Mutating a minibinder against a Clonostachys chromo domain-containing protein

The target was a chromo domain-containing protein from Clonostachys.

Target sequence: MSSMGSTSAHVDTPVTSRCPSSPPQRPRREFTAILGHRWEKCEFQIHIKWVGVDPTWVRERSLHRDSKAALLHYWQSLPNGRPMNPDDDEVFEVFRFRDDKAGKRGKKRLLLTEWVGYDEKEMTWEPEEEMMKAVPELVDLFWAEKAVIKAKNDFY

Starting binder sequence: MSMSAGEIIYQLAKLADTASEEELVRMLQELGFSESDARAVVNVVVRYREEIYERFYHYELDRRR

The predicted pose of the binder on its target:
């Protein structure tokens, strides 16, 4: 049984990430409330009440990156939790990979997958082979990060 | 001051705007990378700068408050 709401869609929920990235501004400001959400341009967007400025809409992924606890608390405050993707209730967005391990019975390597809008207890082990098809950029970045971690730790 | 691995990846992405690839490789060699491993990391960082900004930026600043 799938634990991601819908049945069976535990694997390969790719997201198209060809949208241009703007130069990110470092968040220097605090917000007091999440006012709501909407589904637009294939993603949830979150309505933020900032301190001292007018409310704006931010991407769910950006809030997951910058204030995950607040995002998760907002979703948990809704009667039915975080809604499913209204375009396809089997599609979920990968945020990052957090770990790797050998597969059972010598099967291919698994990556511990963090999903946008879900807490760390909802992470799942996904086949690297499938993730390489879906989000090759995130897989490559995971291994680059692991290489940096290894270099830092090799003093012991 | 010790930086986390994610912070190092982010800083390399920022520096790629102004530093040559050779300079970035040299910086990683100072952290103990072989030349070949340093070049592999730099290639990934330069190729995927946008994803780094979307996933790594501010990750180390938000200490889960």
């Amino acid at each position: 049984m799938s634990s991601m709401g819908s049945t069976s869609a535990h694997v390969d929920t790719p997201v198209t990430s060809r949208c241009p990235s703007s130069p990110p501004q470092r968040p220097r400001r605090e917000f007091t409330a999440i006012l709501g959400h909407r589904w637009e341009k294939c993603e949830f967007q979150i309505h933020i009440k900032w301190v001292g400025v007018d409310p704006t809409w931010v991407r769910e992924r950006s809030l997951h990156r910058d204030s995950k606890a607040a995002l998760l608390h907002y979703w948990q405050s809704l009667p039915n939790g975080r809604p499913m993707n209204p375009d396809d209730d089997e599609v979920f967005e990968v945020f990052r990979f957090r770990d790797d391990k050998a597969g059972k019975r010598g099967k291919k390597r698994l990556l511990l997958t963090e999903w946008v809008g879900y807490d760390e207890k909802e992470m799942t082990w996904e086949p690297e082979e499938e993730m390489m098809k879906a989000v090759p950029e995130l897989v490559d970045l995971f291994w680059a990060e692991k290489a940096v971690i290894k270099a830092k730790n090799d003093f012991y | 001051m010790s930086m986390s691995a994610g912070e190092i990846i982010y800083q390399l992405a920022k520096l790629a705007d102004t530093a040559s690839e050779e300079e970035l490789v040299r910086m990683l060699q100072e952290l103990g990378f072989s030349e070949s491993d340093a070049r592999a990391v730099v290639n990934v960082v330069v190729r995927y700068r946008e994803e780094i900004y979307e996933r790594f930026y501010h990750y180390e600043l938000d200490r889960r408050r």

All structures here were computed rather than measured, and every effect on binding is a prediction drawn from them.

1. Carrying Tyr48His, the binder was predicted to be about unchanged in binding relative to the starting sequence, the initial working design. Binder Tyr48, in the loop before helix 4, lay against target Glu137, Asp140 and Leu141 and hydrogen-bonded to Asp140. Histidine kept these contacts in a shifted pose, and binder Arg47 gained a salt bridge to target Asp140. A smaller polar ring apparently could do the same job. The mutation was not carried forward.

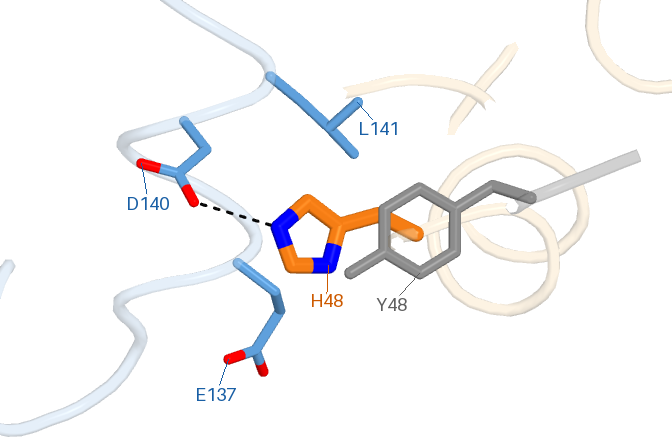
Tyr48His is shown with the old side chain in gray, the new one in orange, and target Glu137, Asp140 and Leu141 in blue. Only one of the repeated predictions is pictured each time, with dashes for its possible hydrogen bonds; only those that persist from model to model count as bonds in the text.

2. The complex between the target and the Ser2Asn candidate was modelled as about as tight as that of the working design. Ser2, near the binder's amino terminus, only grazed target Lys152, and asparagine found no lasting partner. Exchanging small polar residues at this fringe seemed to matter little, and serine stayed.

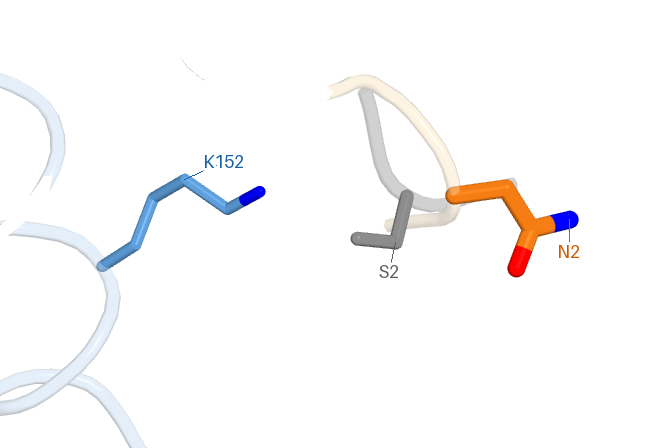
Ser2Asn is shown with target Lys152.

3. For Tyr57Leu, the model expected binding to fall. Binder Tyr57, in the loop after helix 4, brushed target Arg65 and Asp66, whereas leucine settled against target Arg26 and Arg65. The pose shifted, and binder Glu54 gained contacts with target Arg61 and Arg65. However, binder Tyr48 left target Leu141, binder Tyr53 lost its backbone hydrogen bond to target Arg65, and binder Arg55 lost its salt bridge to target Glu93. These losses may have outweighed the gains, and the candidate was set aside.

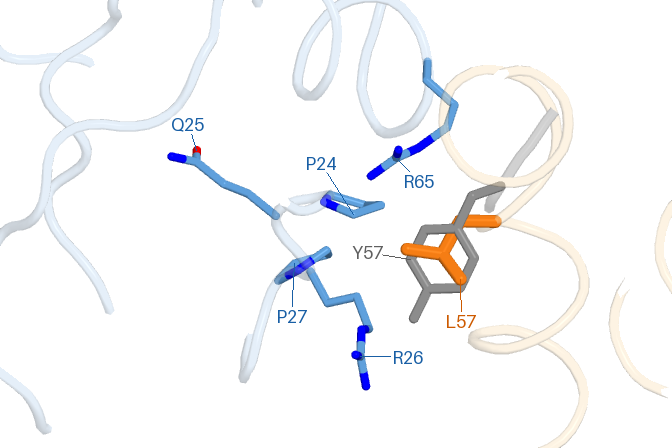
Tyr57Leu is shown with target Pro24, Gln25, Arg26, Pro27 and Arg65.

4. Carrying Arg55Lys, the binder was predicted to be greatly impaired relative to the working design. Arg55, on binder helix 4, packed against target Arg61, Phe95, Arg96 and Leu138, despite the like charge of Arg61. It also formed a salt bridge with target Glu93 and hydrogen bonds to the backbone of Val94 and Phe95. The lysine candidate could not be placed reliably on the target. Lysine keeps the charge but lacks the flat guanidinium group that donates hydrogen bonds in several directions, so charge alone was probably insufficient. Arginine was retained.

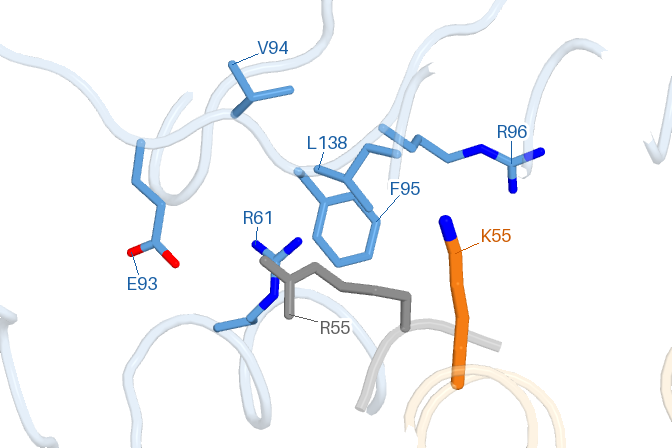
Arg55Lys is shown with target Arg61, Glu93, Val94, Phe95, Arg96 and Leu138.

5. The complex with the Ile9Leu candidate was computed to be much weaker than that of the working design. Ile9, on binder helix 1, rested on Ala144 and Val148 of a target helix, while leucine met Ala144 and Glu145. Binder Ala5 also reached target Glu145, but binder Tyr53 lost its backbone hydrogen bond to target Arg65, and binder Arg55 came off target Arg96. Because these isomers differ only in branching, the site appeared to select for shape as well as hydrophobicity. Isoleucine stayed.

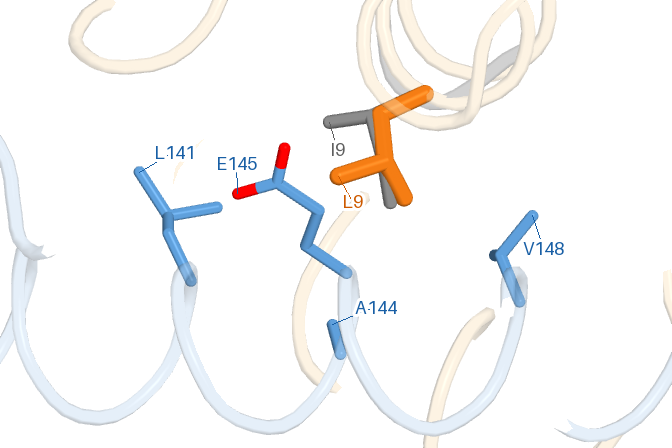
Ile9Leu is shown with target Leu141, Ala144, Glu145 and Val148.

6. For Arg55Ser, the model expected binding to fall steeply, and it found no dependable bound arrangement. Serine can form hydrogen bonds, but it was presumably far too short to reach target Glu93 or the backbone of Val94 and Phe95, or to fill the space beside Leu138. The mutation was dropped.

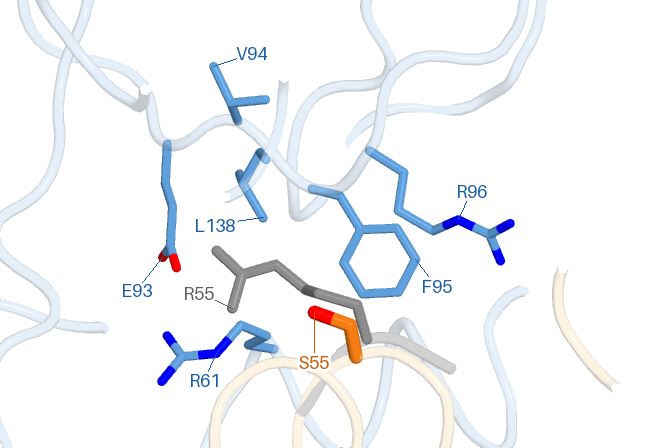
The Arg55Ser candidate is laid onto the working design's pose, with target Arg61, Glu93, Val94, Phe95, Arg96 and Leu138.

7. Carrying Tyr48Val, the binder was predicted to bind far more weakly than the working design. Valine still touched target Glu137 but gave up the packing on Asp140 and Leu141 and the hydrogen bond to Asp140. The binder shifted, its Arg47 gaining a salt bridge to target Asp140 while its Glu54 lost that to target Arg61. Since histidine had been tolerated, the position seemed to need a ring with a hydrogen-bonding group, which short, nonpolar valine could not supply. Tyrosine was kept.

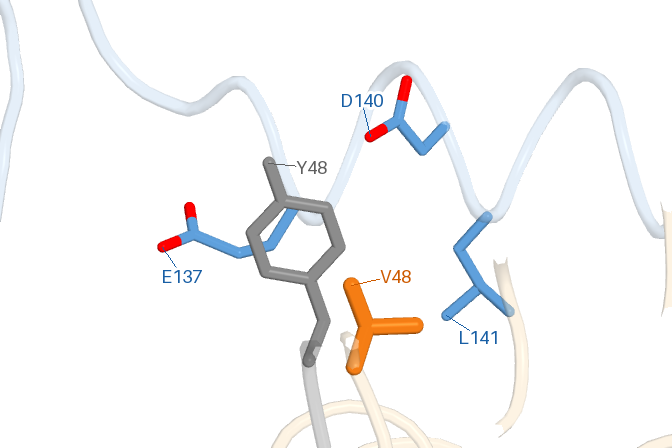
Tyr48Val is shown with target Glu137, Asp140 and Leu141.

8. The Phe56Tyr complex was modelled as roughly as tight as that of the working design. Binder Phe56, just past helix 4, leaned on target Arg96, whereas tyrosine, with its added hydroxyl, packed against target Glu145 and hydrogen-bonded to it. In the altered pose, binder Ala5 met target Glu145 and binder Asp62 paired with target Arg28. Binder Tyr48, Tyr53 and Arg55 lost the same contacts as with Tyr57Leu, but here the gains may have balanced them. Phenylalanine remained.

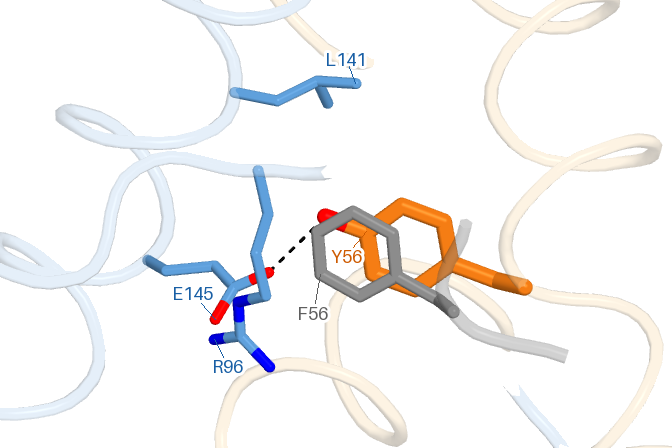
Phe56Tyr is shown with target Arg96, Leu141 and Glu145.

9. For His58Glu, the model expected binding to rise. His58, in the binder's carboxy-terminal loop, had lain against target Arg26. Glutamate made no persistent contact, and the pose shifted, so direct contacts did not explain the gain. A negative charge may have suited this arginine-rich part of the target at longer range. This candidate became the working design.

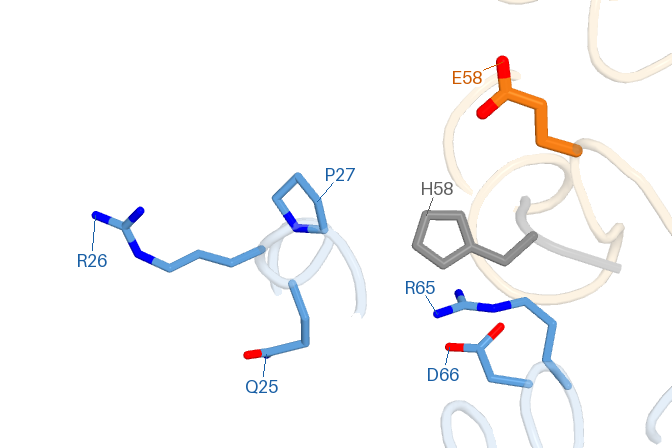
His58Glu is shown with target Gln25, Arg26, Pro27, Arg65 and Asp66.

10. Carrying Leu31Ile, the binder was predicted to be essentially unchanged from the new working design. Leu31, on binder helix 2, made only glancing contact with target Phe155, and isoleucine made equally light contact with target Ala151. Branching probably mattered little this far toward the edge of the interface. Leucine was left in place.

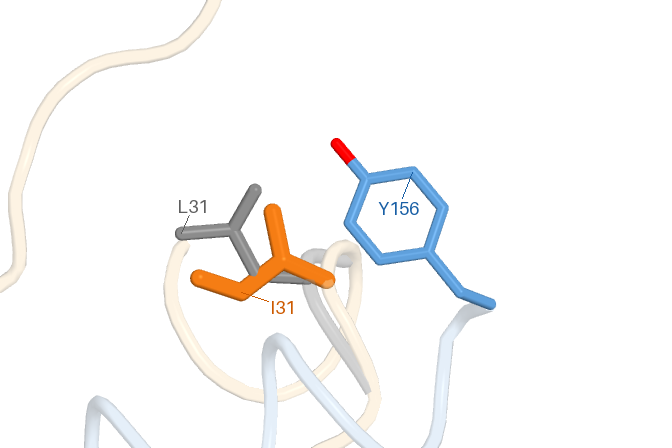
Leu31Ile is shown with target Tyr156.

11. The complex with the Arg55Gln candidate was computed to be far less tight than that of the working design. Glutamine merely skimmed target Arg65, Arg96 and Leu138, without arginine's salt bridge or hydrogen bonds to the target backbone. Its neighbors suffered too: binder Tyr53, Glu54 and Phe56 lost interactions with target Arg65, Arg61 and Arg96, respectively. Together with the lysine and serine results, this suggested that arginine's reach and guanidinium group anchored the whole segment. Arginine again stayed.

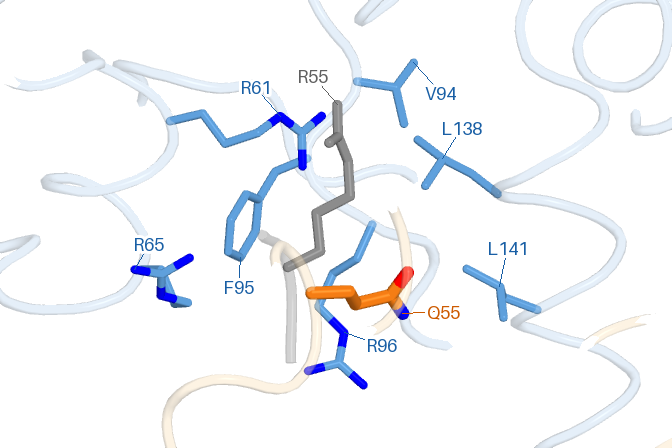
Arg55Gln is shown with target Arg61, Arg65, Val94, Phe95, Arg96, Leu138 and Leu141.

12. For Glu54Ile, the model expected binding to drop sharply. Glu54, on binder helix 4, formed salt bridges with target Arg59 and Arg61. Isoleucine packed against target Arg61 and made a backbone hydrogen bond to Arg65, but it offered no countercharge. The acid was probably needed to complement this basic patch, particularly with binder Arg55 also close to target Arg61. Glutamate was retained.

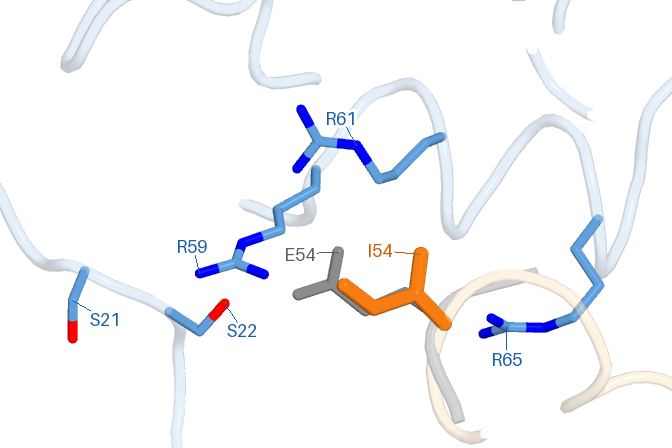
Glu54Ile is shown with target Ser21, Ser22, Arg59, Arg61 and Arg65.

13. Carrying Tyr53Trp, the binder was predicted to be impaired relative to the working design. Tyr53, on binder helix 4, sat against target Pro24, a common pairing of aromatic ring and proline, and made a backbone hydrogen bond to target Arg65. Tryptophan moved to target Pro23 and lost that bond. Binder Glu58 gained a salt bridge to target Arg96 and binder Leu61 reached target Asp66, but these apparently did not offset a poorer fit of the bulkier ring. The candidate was set aside.

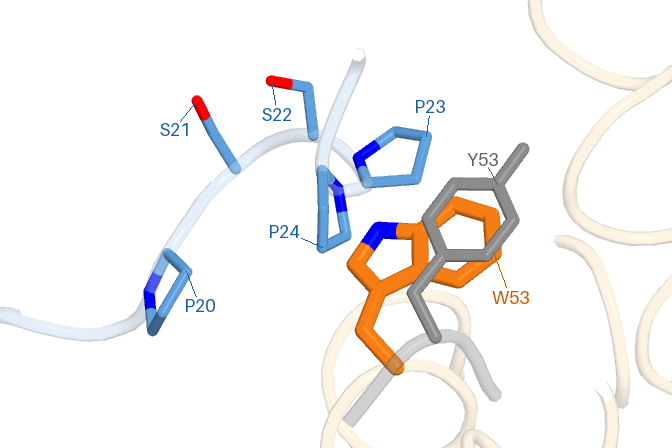
Tyr53Trp is shown with target Pro20, Ser21, Ser22, Pro23 and Pro24.

14. The Glu50Asp complex was modelled as about equal in strength to that of the working design. Glu50, on binder helix 4, had no stable partner on the target, while the shorter aspartate rested against Ser21 in a target loop. The charge was conserved, and the new contact seemed to add little. The mutation was not adopted.

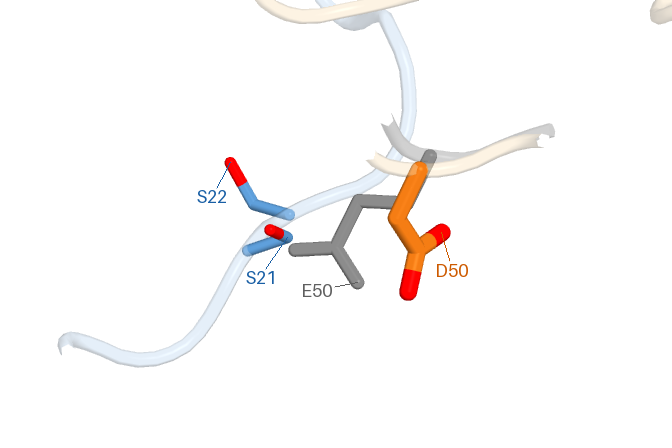
Glu50Asp is shown with target Ser21 and Ser22.

15. For Ser2Gln, the model expected binding to hold. Glutamine traded serine's faint contact with target Lys152 for a faint one with Tyr156. Binder Ile8 came away from target Lys152 and binder Phe33 from target Ala147, at no evident cost. As with asparagine, binder position 2 appeared to contribute little, and serine was kept.

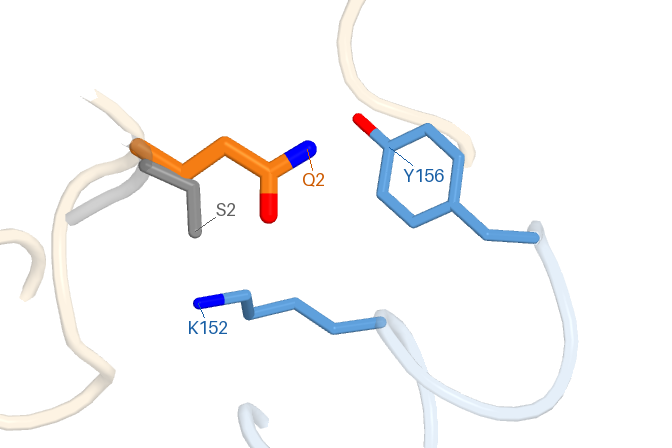
Ser2Gln is shown with target Lys152 and Tyr156.

16. Carrying Ile9Phe, the binder was predicted to be severely impaired. In the current working design, binder Ile9 fitted against target Ala144, Glu145 and Val148, but the phenylalanine candidate yielded no trustworthy placement. The ring was plausibly too large for the space between the helices, in keeping with the shape requirement suggested by leucine. Isoleucine was retained.

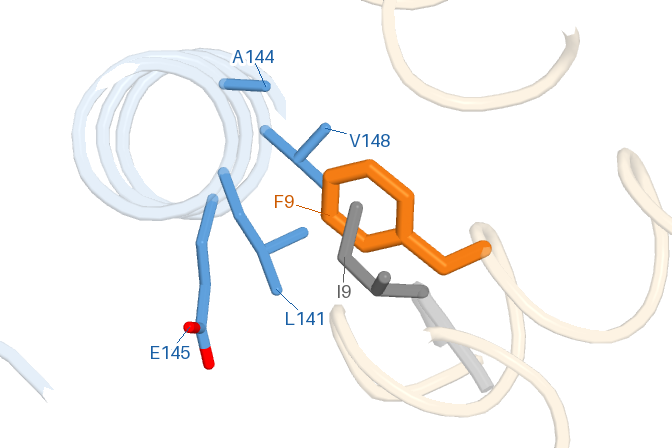
Ile9Phe is shown with target Leu141, Ala144, Glu145 and Val148.

17. The complex with the Tyr57Arg candidate was computed to be tighter than that of the working design. Binder Tyr57 by now packed against target Arg65. Arginine kept that contact but came near the like charge of target Arg28, and binder Ile9 lost its contact with target Val148. These changes did not account for the gain. A long, flexible, polar side chain may simply have suited this loop better than tyrosine or leucine. The mutation joined His58Glu in the working design.

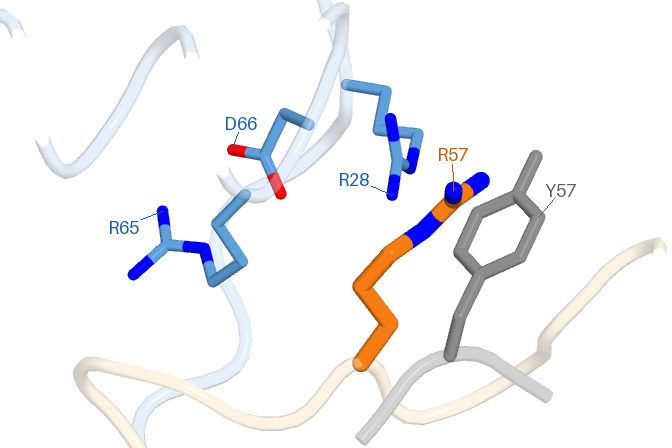
Tyr57Arg is shown with target Arg28, Arg65 and Asp66.

18. For Glu51Arg, the model expected binding to fall a long way. Glu51, on binder helix 4, lay against target Glu137 despite their shared negative charge. Reversing the charge might have created a salt bridge, yet the candidate had no reliable bound pose, and the contacts left this unexplained. Arginine's bulk or charge may have disturbed the neighborhood of binder Arg55, a helical turn away. Glutamate stayed.

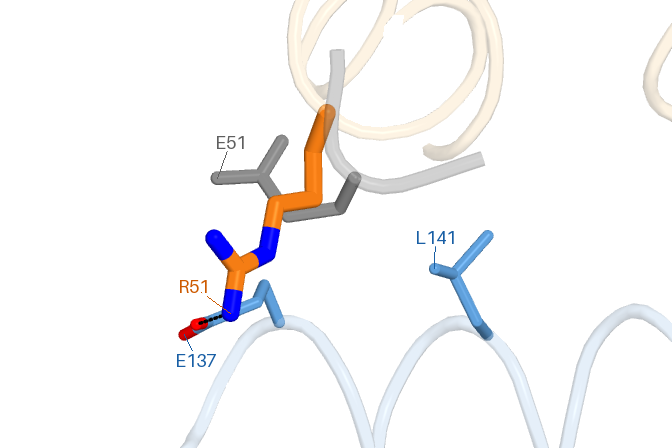
Glu51Arg is shown with target Glu137 and Leu141.

The best design overall was His58Glu/Tyr57Arg. It was predicted to bind far better than the starting binder, and its interface was modelled with confidence.

Final binder sequence: MSMSAGEIIYQLAKLADTASEEELVRMLQELGFSESDARAVVNVVVRYREEIYERFREYELDRRR

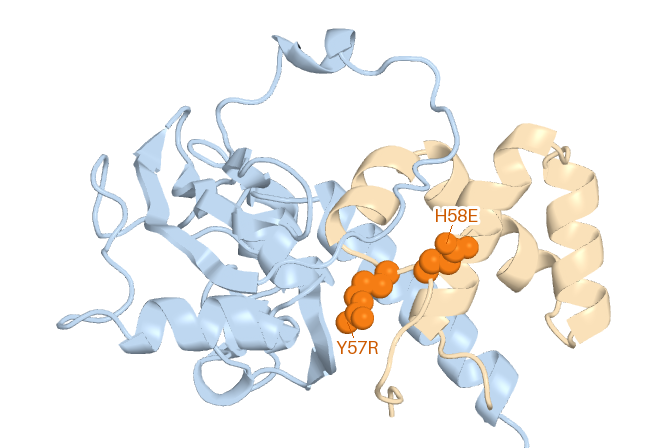
The whole final complex is shown with the target in pale blue, the binder in pale orange, and the side chains changed by His58Glu/Tyr57Arg as orange spheres.

Against this target, the predictions favored a binder anchored by helix 4 and the loop before it. Binder position 55 called for arginine, which engaged target Glu93 and the backbone of Val94 and Phe95; lysine, glutamine and serine were all poor substitutes. Binder position 54 favored an acid facing target Arg61, and position 53 favored tyrosine over tryptophan beside target Pro24. Binder position 48 accepted a hydrogen-bonding ring, tyrosine or histidine, against target Asp140 and Leu141, but not valine.

Along the target helix from Leu141 to Lys152, the modelled interface relied on nonpolar binder residues: Ala5, Ile8, Ile9, Phe33, Val44 and Ile52. Of these only Ile9 was varied, and it was strongly preferred to leucine or phenylalanine. Binder positions 2, 31, 50 and 56 tolerated the conservative mutations tried. The predicted gains came from the binder loop after helix 4, with arginine at 57 and glutamate at 58, although neither formed a salt bridge with the target in the final model. The predictions argued against aliphatic residues at binder positions 54 and 57, and against replacing binder Glu51 with arginine merely because it sat beside a like charge.